Nanobody mutations against an Archaeoglobaceae PIN-domain protein

Target, a putative nucleic acid-binding protein with a PIN domain, from Archaeoglobaceae: MSRVLIDSSLLIEYFKGNPKAVEIFENLKTSPVALLINPIVFSEVSYLFLRYSTKKSRFDFTPEVVKSSKIETLFVLLNSFGILDLTKEIVILAENIMVKYGLLPNDALILATCKFYGIKYLISLDGDFKEPCVKEGIELIESAEKLKLIE

Starting nanobody (numbered sequentially, not by an antibody scheme): EVQLLESGGGLVQAGDSLRLSCAASGRTNSTLAMGWFRQAPGKEREFVAAIGLLGDYAYYADSVKGRFTISRDNAKNTVYLQMNSLKPEDTAIYYCAARDVSLAGKVPREEGYNYWGQGTQVTVSS

Structure prediction before any mutation:
């Protein structure tokens, strides 16, 4: 079973209803692939979900706002995902990735997770991954058509 | 289970506006997209509009673009369809539909939705 790492950009655009993200994810649900995230993706997508569902910034996130945010819908989806641990080795890889490609820290940690665990497929709508994925031998999946590249 | 209840239909003249509402109740914490379909007499049910859970993306059939606006109030678990510049060809039963987060399928397709309302009649006279 092939393993794919899911970036927060796919997940948040899916909940927004972006047609591109919806098409990718609906095809993933019927594919024989293991869907994986790391704690960076969990943290990012949870924060963005709170922002978009409540229309508030983090300074306004009270426990009541969080409880009313419909965040459980995100967690229902994530129940089918595996979660990969962050390690010291992944942090060191991410430092090198930041220096090499200028990726922001969270993107660097996501790409570093792929490299550390030997995951060949990253699913993301973030164009900043294009050159780094090519250079690091990771297949960036940004469309439903590219899902057929997963072996 | 999720129940969907449409309201706001009626008889109007061409050029008028109507606002449809669809209230969701039950286990709504797994609903993702909500939308509207319509069925005119003697025709297949067709997609009208849909909106994602977070509300940033709306989908419209070409026949209603620029005239209809879909919106969503998650605090009330309600989706709205503002229908402006109504035409006689908009006459149909309008059905609210919702997609569960676990369902596969395409947003402008009936099979992409697993909860349906009973429908509300909209009639536009010339």
């Amino acid at each position: 079973m092939s393993r794919v790492l899911i970036d927060s950009s796919l997940l948040i655009e899916y909940f927004k209803g972006n047609p591109k993200a919806v098409e990718i994810f609906e095809n993933l649900k019927t594919s024989p692939v293991a869907l994986l995230i790391n704690p960076i993706v969990f943290s990012e997508v949870s924060y963005l979900f709170l922002r978009y569902s409540t229309k508030k910034s983090r300074f306004d996130f009270t426990p009541e706002v969080v409880k009313s945010s419909k965040i459980e819908t995100l967690f229902v989806l994530l129940n089918s995902f595996g979660i990969l641990d962050l390690t010291k080795e992944i942090v060191i890889l991410a430092e090198n990735i930041m220096v090499k490609y200028g990726l922001l820290p969270n993107d660097a940690l996501i790409l570093a997770t792929c490299k550390f665990y030997g995951i060949k497929y990253l699913i993301s709508l973030d164009g900043d991954f294009k050159e780094p994925c090519v250079k690091e031998g990771i297949e960036l999946i940004e469309s439903a058509e590219k899902l057929k590249l997963i072996e | 289970e999720v129940q969907l209840l449409e309201s706001g239909g009626g008889l109007v003249q061409a050029g008028d506006s109507l606002r449809l509402s669809c209230a969701a109740s039950g286990r709504t914490n797994s609903t993702l997209a909500m939308g509207w379909f319509r069925q005119a007499p003697g025709k297949e049910r067709e997609f009208v509009a849909a909106i994602g859970l977070l509300g940033d993306y709306a989908y419209y059939a070409d026949s209603v673009k620029g005239r209809f606006t879909i919106s969503r109030d998650n605090a009330k678990n309600t989706v709205y369809l503002q229908m402006n510049s109504l035409k006689p060809e908009d006459t149909a039963i309008y059905y609210c539909a919702a997609r569960d987060v676990s369902l596969a399928g395409k947003v402008p397709r009936e099979e992409g939705y697993n909860y349906w309302g009973q429908g509300t009649q909209v009639t536009v006279s010339s």

Nothing here is measured at the bench; all structures and effects on binding are model predictions.

1. S30T mutates binder Ser30, a CDR1 residue that grazes target Thr73. Bottom line on S30T: predicted binding is essentially unaffected. Thr30 brushes target Thr73 and Val76, and such light contact probably gives the extra methyl group little to do. The starting design remains the parent sequence.

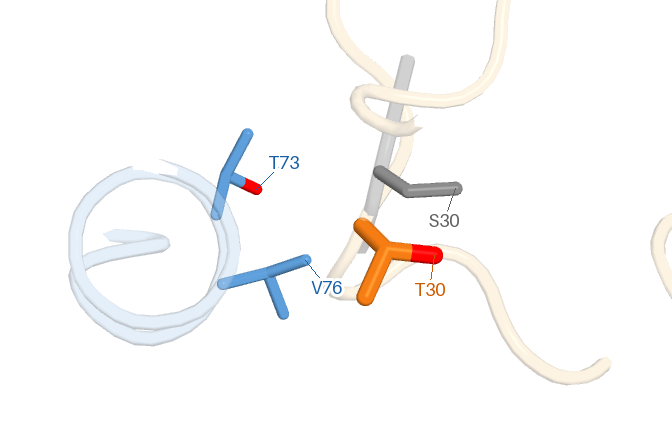
S30T beside target Thr73 and Val76, with the old side chain gray, the new one orange and target residues blue. Throughout, dashed lines are the polar contacts of just the one model drawn; some don't hold up in repeat predictions, and the text doesn't count them.

2. D56Q replaces binder Asp56 in CDR2, which packs against target Lys16 and forms a salt bridge with it. Binding-wise, the D56Q variant is predicted to be improved. Gln56 gives up the salt bridge but still lies against Lys16 and now reaches target Tyr52. The longer, neutral side chain may gain more from packing than the charge pair supplied. D56Q joins the parent sequence.

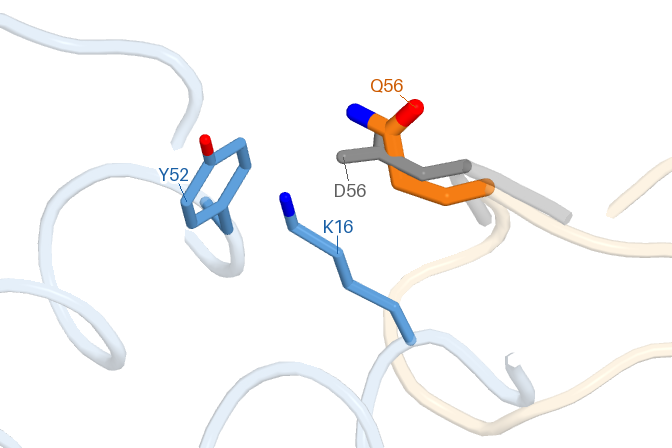
D56Q with target Lys16 and Tyr52.

3. G55I puts a branched side chain on binder Gly55, a CDR2 residue in faint contact with target Lys16. One would expect the G55I variant, compared with the parent sequence, to bind the target more weakly. It has no reliable modelled pose. Glycine may allow a backbone turn or a close approach that isoleucine cannot, and it is kept.

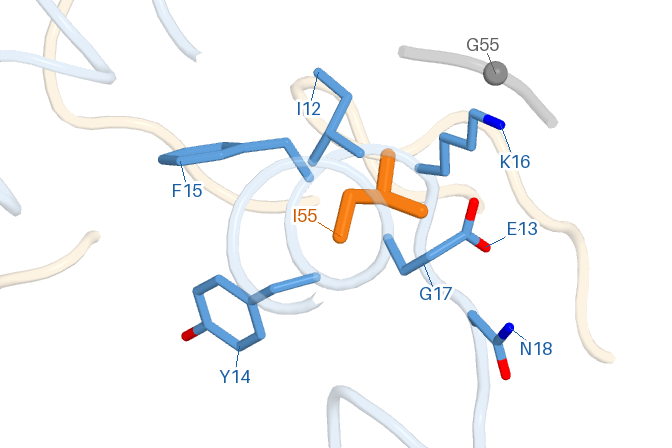
G55I laid onto the earlier design's pose, near target Ile12 through Asn18.

4. N29Y changes binder Asn29 in CDR1, whose backbone hydrogen-bonds to target Thr73, including a main-chain pairing. Entry note: the N29Y variant is predicted to bind less tightly than the parent sequence. Tyr29 packs against target Glu72 and Val76 and retains a backbone hydrogen bond to Thr73, but the main-chain pairing disappears. In this background, the added packing apparently does not make up for that loss. Asn29 stays.

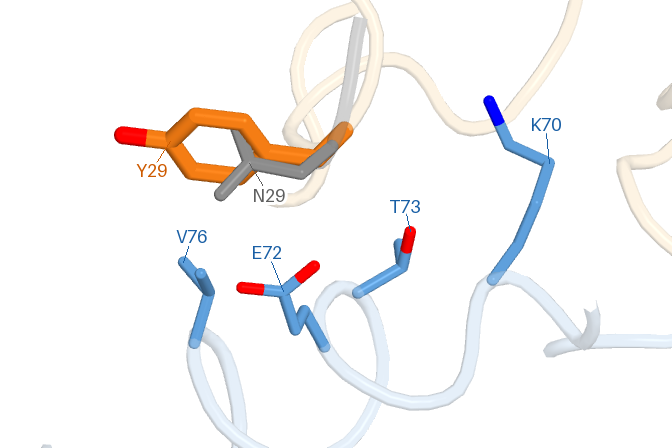
N29Y with target Lys70, Glu72, Thr73 and Val76.

5. L103P alters binder Leu103 in CDR3, which hydrogen-bonds through its backbone to target Lys29. For this binder, L103P is predicted to hinder binding. The variant cannot be placed on the target with confidence. Proline restricts the backbone and may pull the loop out of register with Lys29, so leucine is retained.

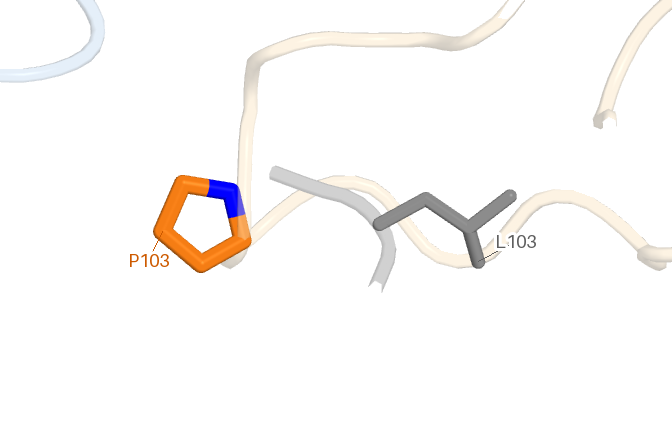
L103P laid onto the earlier design's pose, with no target residue close enough to draw.

6. L53Q mutates binder Leu53 in CDR2, which pairs its backbone with target Phe15 and packs against Phe15, Phe49, Lys70 and Thr73. Bottom line on L53Q: poorer predicted binding. Gln53 keeps only the Phe15 contacts, and the pose shifts. Binder Phe47 and Tyr57 now pack on target Pro19 and Tyr52, respectively, and binder Tyr59 hydrogen-bonds to target Glu13. Meanwhile, binder Asn29 loses its bonds to target Thr73, and binder Leu32 leaves target Tyr14. A polar amide seems a poor match for this largely hydrophobic patch, and the mutation is dropped.

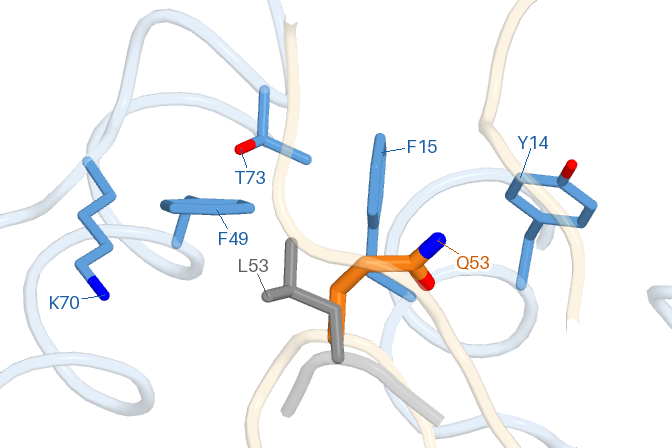
L53Q with target Tyr14, Phe15, Phe49, Lys70 and Thr73.

7. N29F returns to binder Asn29 and its backbone hydrogen bonds with target Thr73. Binding-wise, the N29F variant is predicted to be severely impaired. No dependable pose emerges. As with tyrosine, a ring may disturb the backbone pairing in this background, though the contacts do not show why phenylalanine fares so much worse. The parent sequence is unchanged.

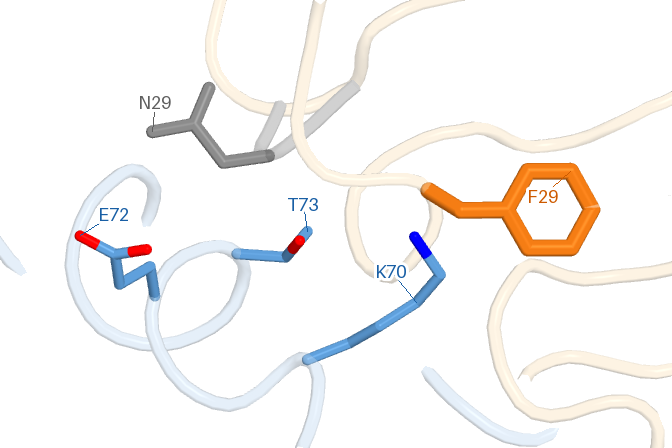
N29F laid onto the earlier design's pose, near target Lys70, Glu72 and Thr73.

8. L53E introduces a negative charge at binder Leu53, which rests on target Phe15, Phe49, Lys70 and Thr73. One would expect the L53E variant to bind far more weakly than the parent sequence. Its placement is uncertain. Taken with L53Q, this suggests that the patch needs a nonpolar partner and that burying a carboxylate is especially costly, even with Lys70 nearby. Leu53 stays.

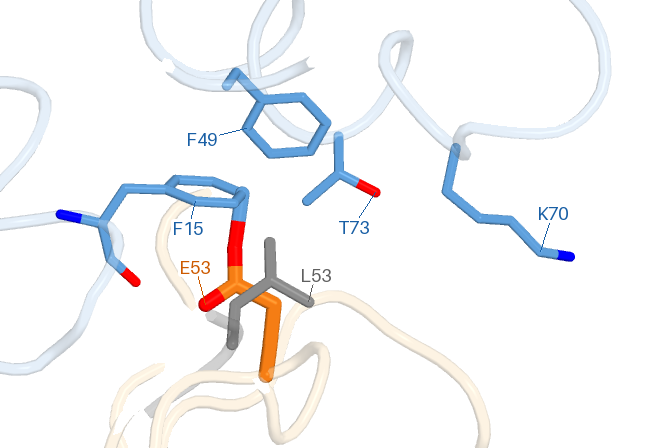
L53E with target Phe15, Phe49, Lys70 and Thr73.

9. G55R places a long, positive side chain at binder Gly55, which skims target Lys16. Entry note: the G55R variant is predicted to bind much less tightly than the parent sequence. The model finds no convincing pose. Repulsion from Lys16 could contribute, but neutral isoleucine also loses ground, so the loss of glycine is the likelier common cause. The mutation is set aside.

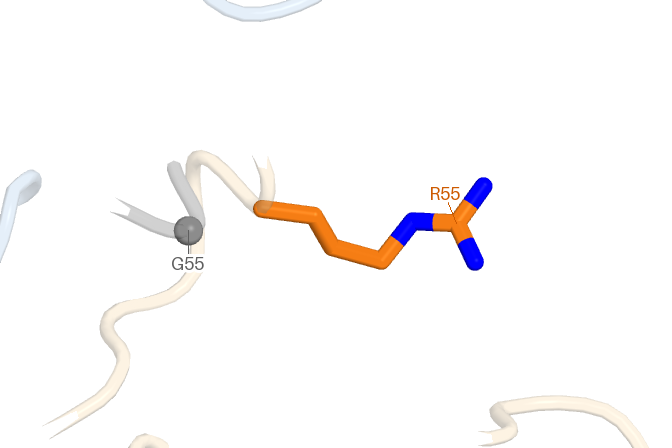
G55R, with no target residue close enough to draw.

10. V101Y enlarges binder Val101 in CDR3, which packs against target Val76 and Leu77 while its backbone hydrogen-bonds to target Lys29. For this binder, V101Y is predicted to hinder binding greatly. The complex is no longer confidently modelled. Tyrosine may be too large and too polar at its tip for this aliphatic surface, and valine is kept.

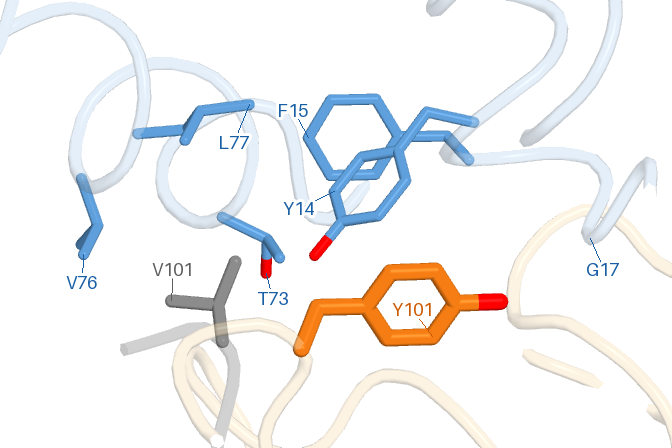
V101Y with target Tyr14, Phe15, Gly17, Thr73, Val76 and Leu77.

11. G105N adds an amide side chain to binder Gly105, a CDR3 residue at the fringe of target Glu26. Bottom line on G105N: poorer predicted binding. There is no trustworthy pose from which to read contacts, although the loop may rely on glycine's flexibility. The mutation is not carried forward.

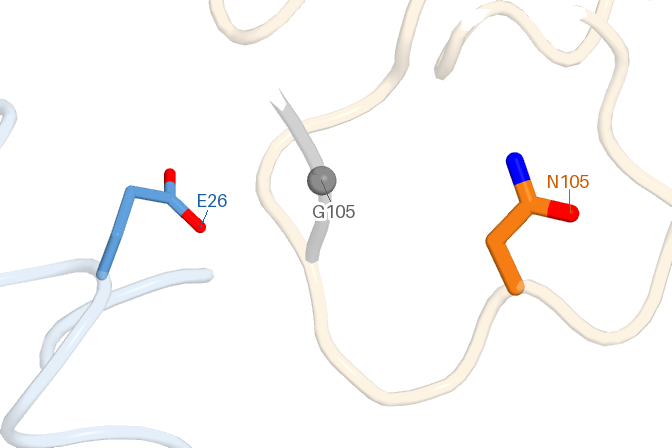
G105N laid onto the earlier design's pose, near target Glu26.

12. V101T swaps a methyl for a hydroxyl on binder Val101, the residue against target Val76 and Leu77. Binding-wise, the V101T variant is predicted to be badly impaired. Its pose is unreliable. Threonine nearly matches valine in shape, so polarity is the probable problem; together with V101Y, this points to a need for a compact, fully nonpolar side chain. Val101 stays.

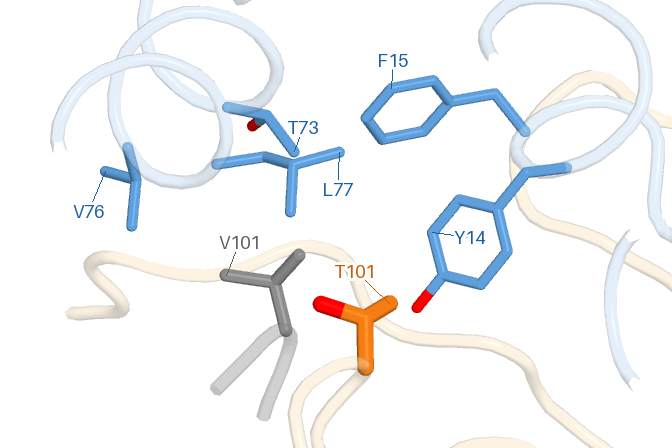
V101T with target Tyr14, Phe15, Thr73, Val76 and Leu77.

13. G52A adds a methyl group to binder Gly52 in CDR2, which lightly touches target Phe15, Lys16 and Gly17. One would expect the G52A variant to bind far more weakly than the parent sequence. No pose is well supported, so contacts cannot explain the drop. Possibly the methyl disturbs the loop while reaching too little target surface to compensate. The candidate is discarded.

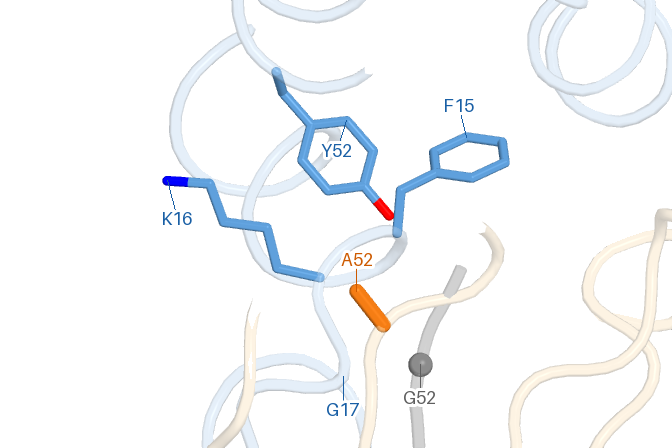
G52A with target Phe15, Lys16, Gly17 and Tyr52.

14. L54V shortens binder Leu54 in CDR2, which nestles among target Ile12, Phe15, Lys16, Phe49, Tyr52 and Ser53 and pairs its backbone with Phe15. Entry note: the L54V variant is predicted to bind much less tightly than the parent sequence. The model cannot settle on a pose. Valine is still hydrophobic, but being shorter and branched nearer the backbone, it probably cannot fill this pocket. Leucine is retained.

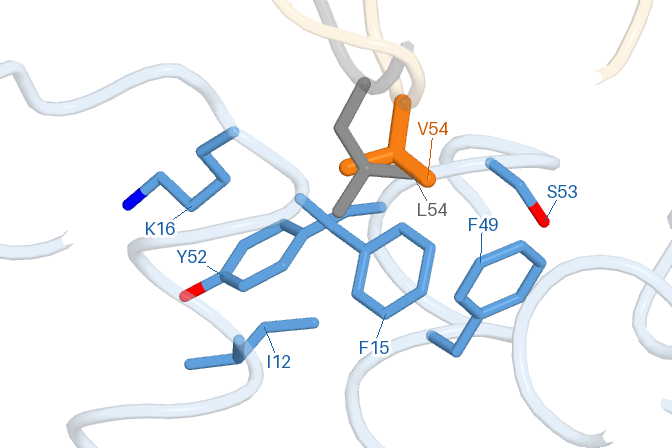
L54V with target Ile12, Phe15, Lys16, Phe49, Tyr52 and Ser53.

15. A104Q lengthens binder Ala104, a CDR3 residue in marginal contact with target Glu26. For this binder, A104Q is predicted to hinder binding. Gln104 makes no persistent contact with the target, so it offers no visible gain, but the reason for the loss is unclear. Ala104 stays.

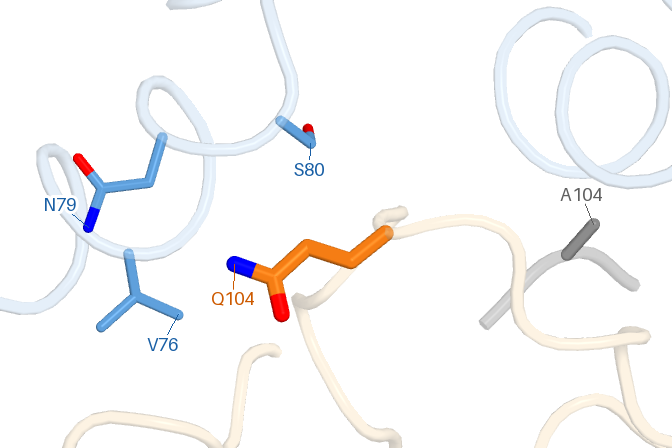
A104Q with the old binder laid onto the new pose, near target Val76, Asn79 and Ser80.

16. G52F installs an aromatic ring at binder Gly52, which only brushes target Phe15, Lys16 and Gly17. Bottom line on G52F: greatly improved predicted binding. Phe52 packs against target Lys16, Gly17 and Val22. Elsewhere, binder Leu103 gains packing on target Lys29 and Leu77, and the backbone of framework Asn74 hydrogen-bonds to target Lys70. Binder Asn29 and Leu53 lose their main-chain pairings with target Thr73 and Phe15, respectively, and binder Tyr57 loses its hydrogen bond to target Glu13. The ring plausibly outweighs these losses by reaching surface that neither glycine nor alanine can cover. The parent sequence becomes D56Q/G52F.

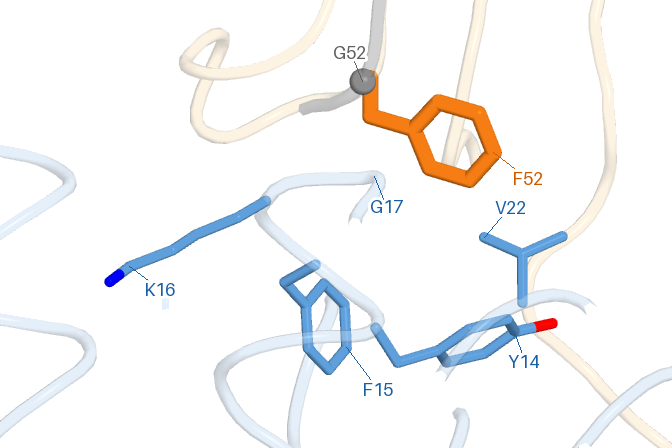
G52F with target Tyr14, Phe15, Lys16, Gly17 and Val22.

17. N29Y is tried on this new parent sequence, in which binder Asn29 has a backbone hydrogen bond to target Thr73 but no main-chain pairing. Binding-wise, the N29Y variant is now predicted to be improved. Tyr29 keeps that bond, restores the pairing and packs against target Val76. Binder Ala104 picks up packing on target Lys29, while binder Leu103 loses its packing on Lys29 and Leu77 and binder Leu53 comes off target Phe15. The same mutation broke the pairing in candidate 4, so Phe52 appears to reseat the binder in a way that lets ring packing and backbone bonding coexist. N29Y joins the parent sequence.

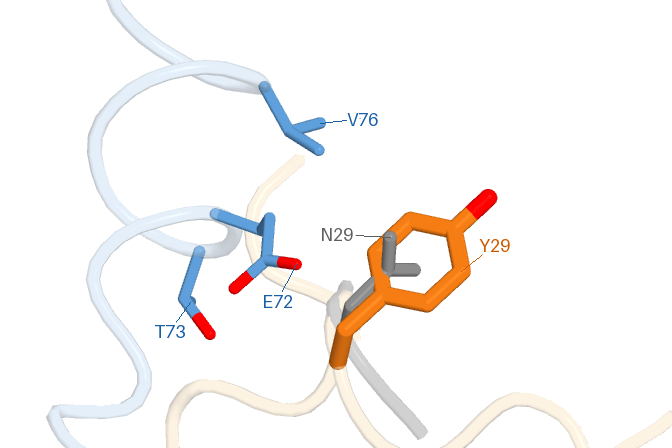
N29Y with target Glu72, Thr73 and Val76.

18. G55I is revisited at binder Gly55, which now grazes target Phe15 and Lys16. One would expect the G55I variant to bind far more weakly than the parent sequence. Again it lacks a credible pose. The apparent need for glycine survives the changes around it, and Gly55 is kept.

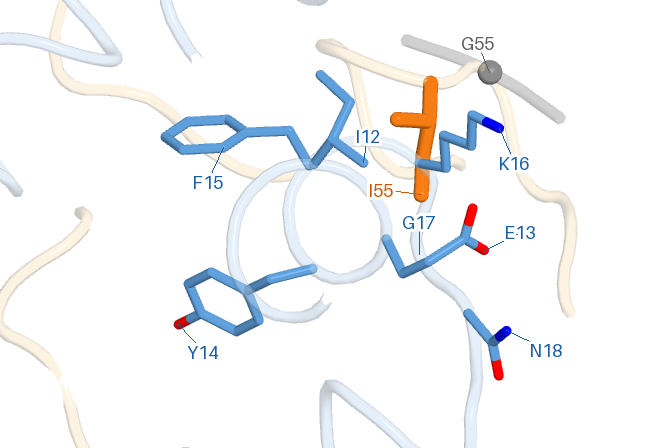
G55I laid onto the earlier design's pose, alongside target Ile12 through Asn18.

The best design overall is N29Y/G52F/D56Q, which has a confidently modelled interface and is predicted to bind far better than the start: EVQLLESGGGLVQAGDSLRLSCAASGRTYSTLAMGWFRQAPGKEREFVAAIFLLGQYAYYADSVKGRFTISRDNAKNTVYLQMNSLKPEDTAIYYCAARDVSLAGKVPREEGYNYWGQGTQVTVSS

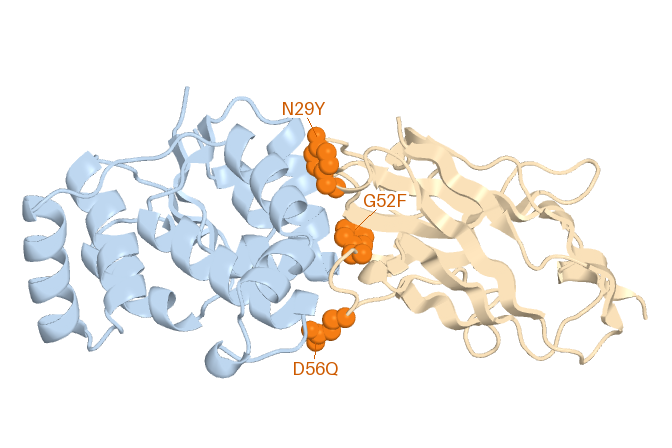
The whole final complex, with the target pale blue, the binder pale orange and side chains that differ from the start as orange spheres.

The predictions favor a binder that centers CDR2 on the target's Phe15 to Pro19 stretch and the hydrophobic surface beside it. Binder Leu54 fills the pocket around target Ile12, Phe15, Phe49 and Tyr52, Leu53 covers target Phe49 and Thr73, and Phe52 extends to target Val22. Glycine is preferred at binder position 55, and glutamine over aspartate at 56, where it packs against and hydrogen-bonds to target Lys16 in the final model.

On the flanks, they favor a compact, nonpolar Val101 against target Phe15, Thr73 and Val76, and Tyr29 against target Val76 once Phe52 is present. In CDR3, Leu103, Ala104 and Gly105 are preferred to the replacements tried. Other contacts persist but are untested by mutation: binder Leu32 on target Tyr14 and Phe15, Tyr57 and Tyr59 along target Lys16 to Pro19, Asn77 bonded to target Lys70, and Arg99 in a salt bridge with target Glu26.

The predictions argue against polar side chains at binder positions 53 and 101, a bulky ring at 101, a shorter side chain at 54, alanine at 52, proline at 103 and replacing Gly55. An aromatic residue at 29 is also disfavored while position 52 is still glycine, so a rejected mutation can deserve another look after the interface changes.